# Shaping a minibinder against a bacterial histidine kinase

The target is a bacterial histidine kinase, or possibly one domain of it. The binding site is mostly helical, mixing nonpolar patches with charged side chains and exposed loop backbone.

Target sequence: MRIQDVIKGKSSGDVVTIAPDAGVRELVALLAEHNIGAVVVSADGTSVDGIVSERDVVRRLRDREDVLEAQVGEIMTARVHTCEPEHDLDELMSLMTERRIRHVPVVTEDRLVGVVSIGDVVKSRITQLTFERDQLDSYVHQT

Starting binder, 64 residues with two helices: HLSGAEIIRDTDEHQRAINALLRELVRLRDSGSVSKEEFNRKVDAFLEFIDEVDAFYVEQARAQ

Modelled complex:
Amino acid sequence: MRIQDVIKGKSSGDVVTIAPDAGVRELVALLAEHNIGAVVVSADGTSVDGIVSERDVVRRLRDREDVLEAQVGEIMTARVHTCEPEHDLDELMSLMTERRIRHVPVVTEDRLVGVVSIGDVVKSRITQLTFERDQLDSYVHQT
Amino acid sequence: HLSGAEIIRDTDEHQRAINALLRELVRLRDSGSVSKEEFNRKVDAFLEFIDEVDAFYVEQARAQ
């Protein structure tokens, strides 16, 4: 299974992004609206300037009383591991586990085309295994 | 043991719970209704919860 298969199942092709100068309060609202744990930071909607997550916000809540008034660019992770749609799902899962990476932007020809979370990878793997089991079971019940 | 369908449903529910907890932390910060020590304890619990959820789903995928 390829990463392109995972991202096809998630959305109509629109990728949720946030500008670097957007507020942290806007980020919190956006995460809840889309039921996601991280958002790619992009000034133009196609570049990957960074990624920002719930963990980034909460870690800063501890350290700064004014973090909710800060800009997303101040708290984001700027050095981001990316992948291509052609990457193997199991290889990406292994990389994410080994490096403790929870979210990976998907990029083709330097354009952002999706985001894959560790939860998305796990769900896709389980769905694939369930489908293969059901297909085998259906074969056995045919004469 | 959870079935594959139960695991898939649980991931969406867990993500909604995480986002609800984050919004609660924001509300507590805005209101100032708890001490700094209690607030930081809730932050630490939140961070541990995220790690537990991630570890759980990785283990479920490996057990398959």

Every structure and binding outcome here is a computational prediction, not an assay result. Each variant is compared with the parent, the best design so far, and its swaps carry forward only if it ranks higher.

## Side chains facing target L61, A32 and V122

Does F39->H, in the binder's second helix, make a weaker or stronger partner for the target?

Result: Neither, by prediction. F39 rests against target L61, while the more polar histidine finds no lasting contact. Binder L25 picks up L61, which may offset the loss.

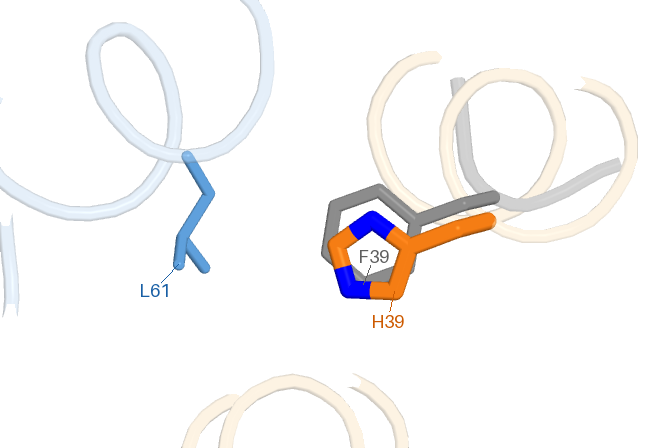
F39->H beside target L61, with the old side chain gray, the new one orange and the target blue. Here and below, any dashes link polar atoms that lie close in one sampled model; the discussion ignores those that don't recur across predictions.

With N19->G in the first helix and D44->R in the second, does the variant bind less or more avidly?

Result: About equally avidly, as modelled. Glycine gives up hydrogen bonds to the backbone of target L31 and I36, and arginine loses the salt bridge to target R62. The contacts do not explain why this costs so little.

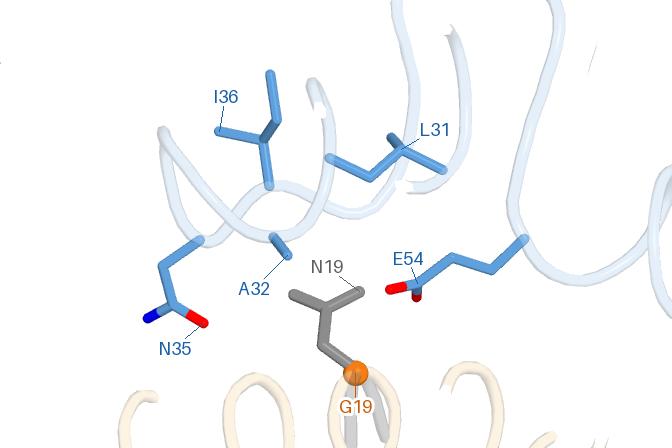
N19->G among target L31, A32, N35, I36 and E54.

Would Y57->F, in the second helix, count as an affinity-maturing swap?

Result: No, predicted affinity stays flat. Either ring lies against target V122, suggesting that the tyrosine hydroxyl adds little.

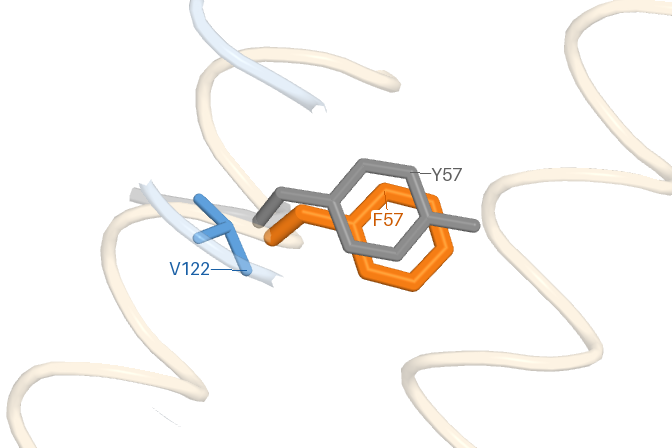
Y57->F beside target V122.

Could Y57->N cost the binder some of its grip?

Result: No, the modelled grip tightens, and this variant becomes the parent. The smaller, polar asparagine touches target I118 instead of V122. Elsewhere, some packing is lost, but binder D54 gains a salt bridge to target R55 and binder N19 a hydrogen bond to target E54. Removing the ring may let the helices settle more comfortably.

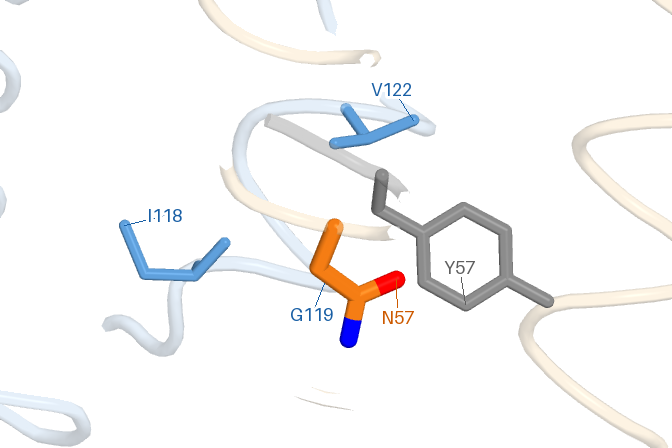
Y57->N with target I118, G119 and V122.

Is the binder worse after T11->I, in the first helix?

Result: No, it is predicted to bind better, and I11 joins N57 in the parent. Threonine contacts target G119 and K123, and isoleucine keeps both while reaching V122. A larger nonpolar side chain probably suits the surface formed by glycine, valine and the hydrocarbon stem of lysine.

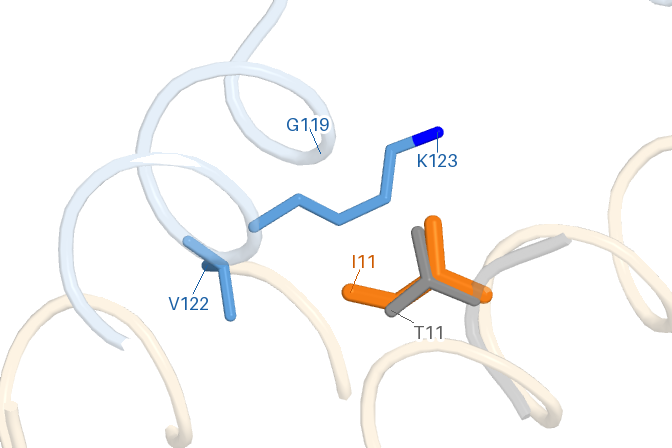
T11->I against target G119, V122 and K123.

## Along the binder's first helix

Is the D10->K variant a weaker or stronger partner?

Result: Apparently neither, in the computed ranking. Neither side chain holds a contact with the target, which may be why reversing the charge matters little.

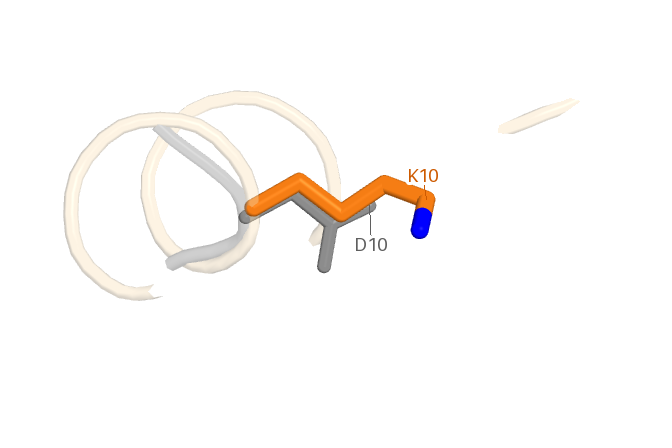
D10->K, with no target residue near enough to draw.

Does I8->M make the binder hold on less or more avidly than the parent?

Result: It is expected to bind about as avidly. Methionine keeps isoleucine's contacts with target K123 and I126, so either nonpolar shape seems to serve.

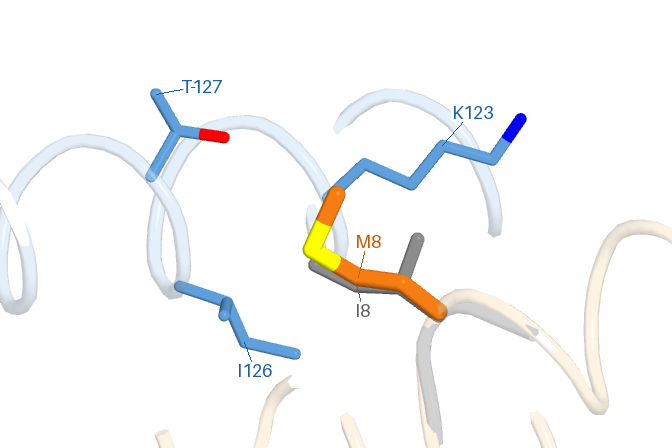
I8->M near target K123, I126 and T127.

Would L22->V mature the binder's affinity?

Result: No, computed affinity is about level. Valine is shorter than leucine but still reaches target V28 and E54.

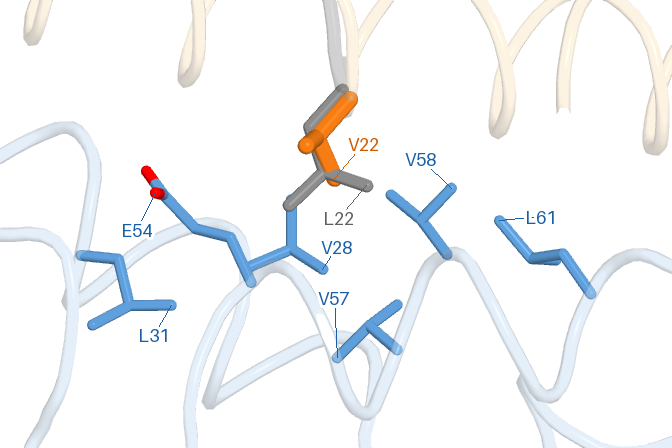
L22->V among target V28, L31, E54, V57, V58 and L61.

Could L25->K, together with R62->K in the binder's second helix, loosen its grip?

Result: Yes, the predicted grip loosens greatly, and the parent stays. Binder L25 covers target V58 and L61, whereas lysine leaves them for a salt bridge with target E65. Hydrogen bonds from binder Q15 to target E54 and from binder R29 to the backbone of target L61 also disappear.

Binder R62 only grazes target T97, and K62 has no lasting contact. Position 25 is therefore the likelier cause, since a salt bridge often cannot repay lost nonpolar burial, but neither swap is tested alone.

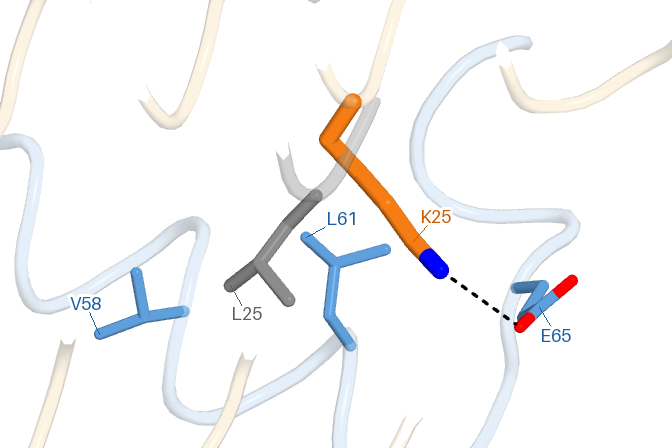
L25->K with target V58, L61 and E65.

Does R16->V leave the binder worse than its parent?

Result: No, modelled binding is about the same. Valine loses arginine's packing against target N35 but keeps the backbone hydrogen bond to it.

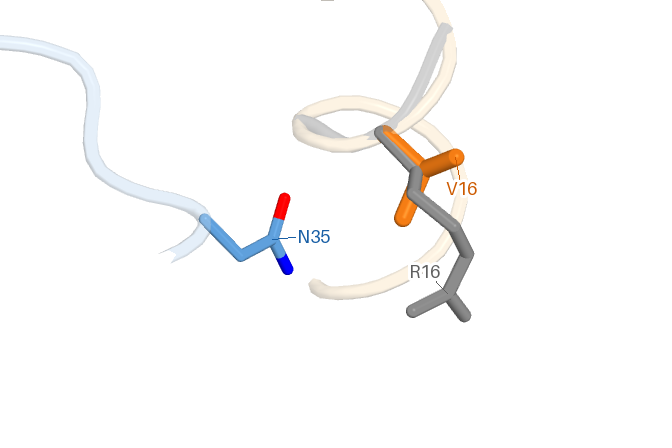
R16->V beside target N35.

Does R16->A give a weaker or stronger partner?

Result: Neither, the prediction suggests. Alanine also keeps the hydrogen bond to target N35. Taken with valine, this implies that position 16 contributes mainly through its backbone.

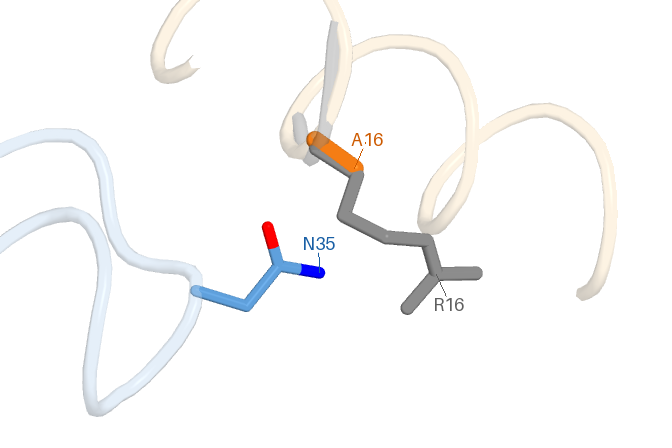
R16->A beside target N35.

Does the G4->A variant bind less or more avidly?

Result: About equally avidly, by computation. Glycine just brushes target I126, and the added methyl group brings only a glancing contact with target T130, probably too little to matter.

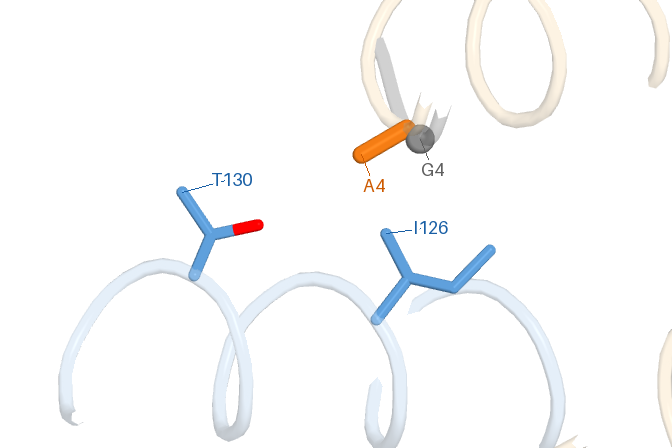
G4->A near target I126 and T130.

## Around target V58 and the R64–E65 loop

Would R29->Q in the first helix, paired with N40->W in the second, be affinity-maturing?

Result: No, expected affinity holds steady. Binder R29 hydrogen-bonds to the backbone of target L61, R64 and E65. The shorter glutamine keeps the E65 bond and the packing against target L68. Tryptophan, despite its bulk, only skims target R62, where N40 sits closely. Why these losses are tolerated is unclear from the contacts.

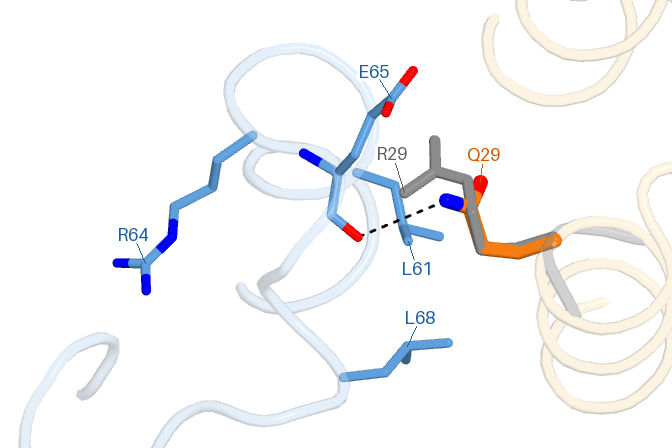
R29->Q with target L61, R64, E65 and L68.

Could D10->K plus F46->T, in the second helix, cost some grip?

Result: No, the computed grip tightens, and both swaps enter the parent. Position 10 still has no stable target contact, and threonine meets target V58 as phenylalanine does. Because D10->K alone is neutral, the gain points to F46->T or to the combination. A smaller side chain may fit more easily here, but the contacts show no clear reason.

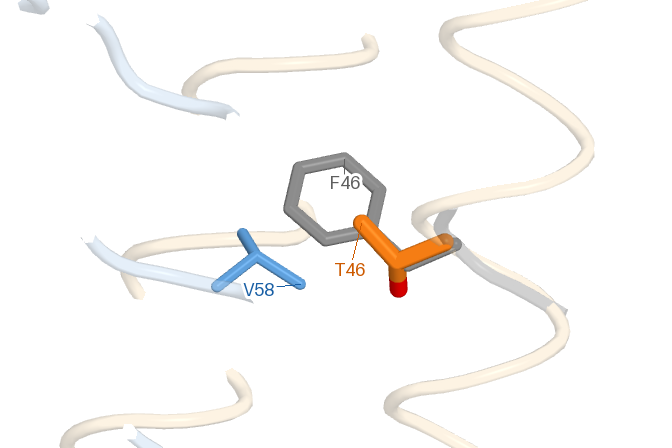
F46->T beside target V58.

## The target's N35 loop and the surrounding helices

Is the binder worse with R16->A and, in the second helix, K42->R?

Result: No, it is predicted to bind about the same. Alanine again preserves the backbone hydrogen bond to target N35. Position 42 keeps its positive charge and engages the target with neither side chain.

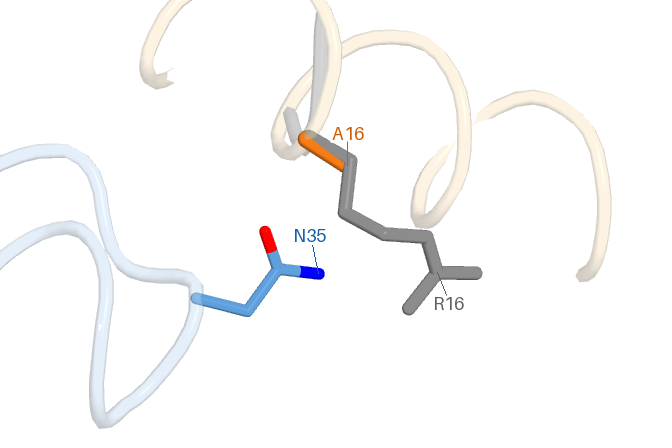
The R16->A swap of this pair, beside target N35.

Do D12->N in the first helix and A61->Y in the second make a weaker or stronger partner?

Result: Apparently neither, as modelled. Asparagine keeps the backbone hydrogen bond to target N35 but replaces the salt bridge to target K123 with a hydrogen bond. Where A61 makes only faint contact, tyrosine lies against target M93, V121 and R125 and hydrogen-bonds to target D90. A gain and a loss may cancel, or both swaps may matter little.

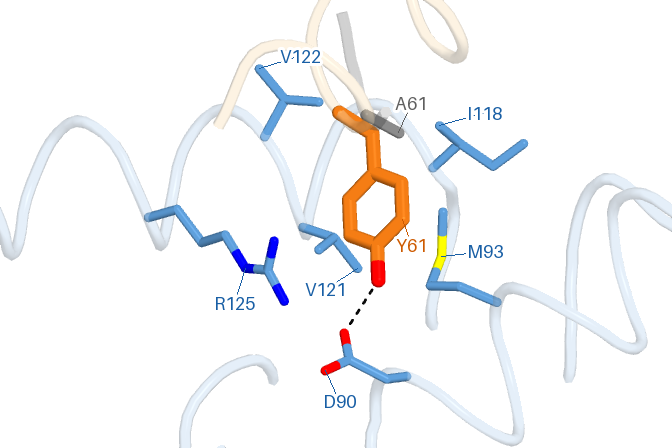
A61->Y among target D90, M93, I118, V121, V122 and R125.

Does the N19->L variant bind less or more avidly than the parent?

Result: About as avidly, in the prediction. Leucine cannot make asparagine's side-chain hydrogen bonds to the backbone of target L31 and I36, and binder D12, Q15 and R16 also lose hydrogen bonds to the loop. Its packing against target L31, A32 and N35 may compensate, though the earlier glycine variant suggests that the position is simply tolerant.

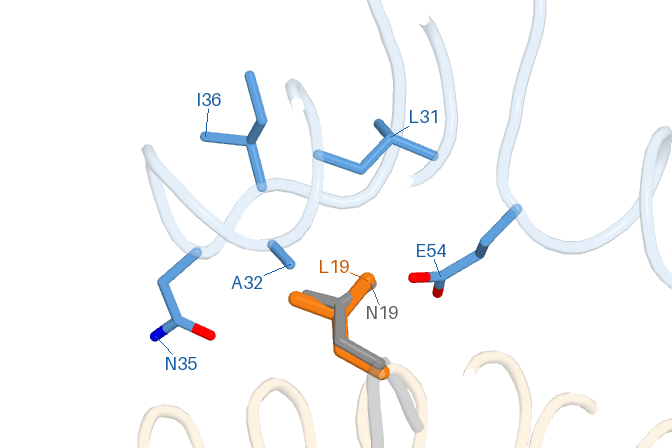
N19->L among target L31, A32, N35, I36 and E54.

Would I11->V count as affinity maturation?

Result: No, modelled affinity stays flat. Valine retains the contacts with target G119, V122 and K123. Since it is about the size of threonine, nonpolar character seems to matter more here than length.

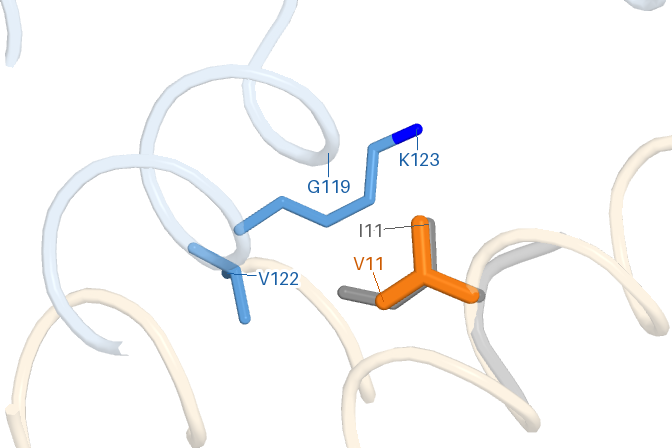
I11->V against target G119, V122 and K123.

Could I50->L and D51->G, neighbours in the second helix, weaken the grip?

Result: No, the predicted grip stays much as before. Leucine leans on target R55 as isoleucine does, while glycine gives up the salt bridge to that arginine. An exposed salt bridge competes with water, which may explain why its loss is tolerated.

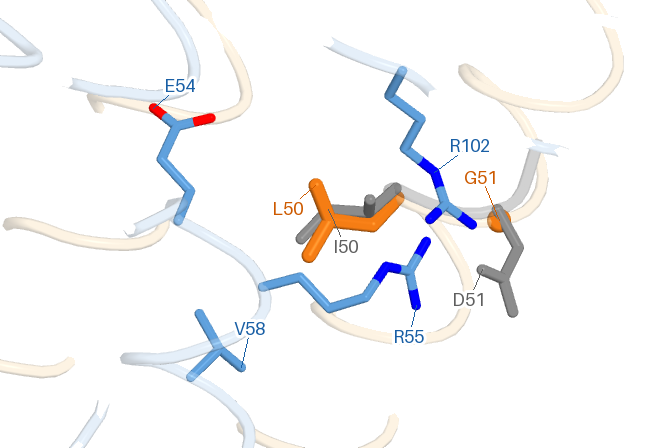
I50->L and D51->G with target E54, R55, V58 and R102.

## The whole interface

The best design carries D10->K, T11->I, F46->T and Y57->N. It ranks far above the start in predicted binding, and its interface is modelled with confidence.

Final sequence: HLSGAEIIRKIDEHQRAINALLRELVRLRDSGSVSKEEFNRKVDATLEFIDEVDAFNVEQARAQ

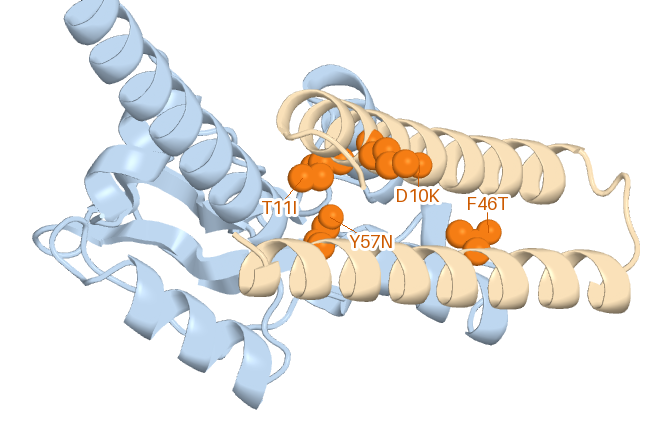
The final complex, with the target pale blue, the binder pale orange and side chains that differ from the start as orange spheres.

What does this target want from a binder? The predictions favor nonpolar side chains on the first helix: isoleucine or valine at binder position 11 against target G119, V122 and K123, and probably leucine at 25 over target V58 and L61. Binder position 8 accepts isoleucine or methionine, and 22 accepts leucine or valine. On the second helix, they favor smaller residues over aromatic rings at two places: asparagine at 57 beside target I118, and threonine at 46 beside target V58, the latter tested only alongside binder K10.

Polar contacts surround this packing. Binder Q15, N19 and R29 hydrogen-bond to the target's backbone, and binder D12, D30, D44, D51 and D54 pair with target K123, R25, R62, R55 and R102, respectively. Variants altering binder positions 12, 19, 29, 44 or 51 hold level, mostly as paired swaps, so those bonds look negotiable. Binder Q15, D30 and D54 remain untested.

The predictions argue against threonine at binder position 11, against tyrosine or phenylalanine at 57 and, with the caution due to a paired swap, against trading the nonpolar contact at 25 for a charge.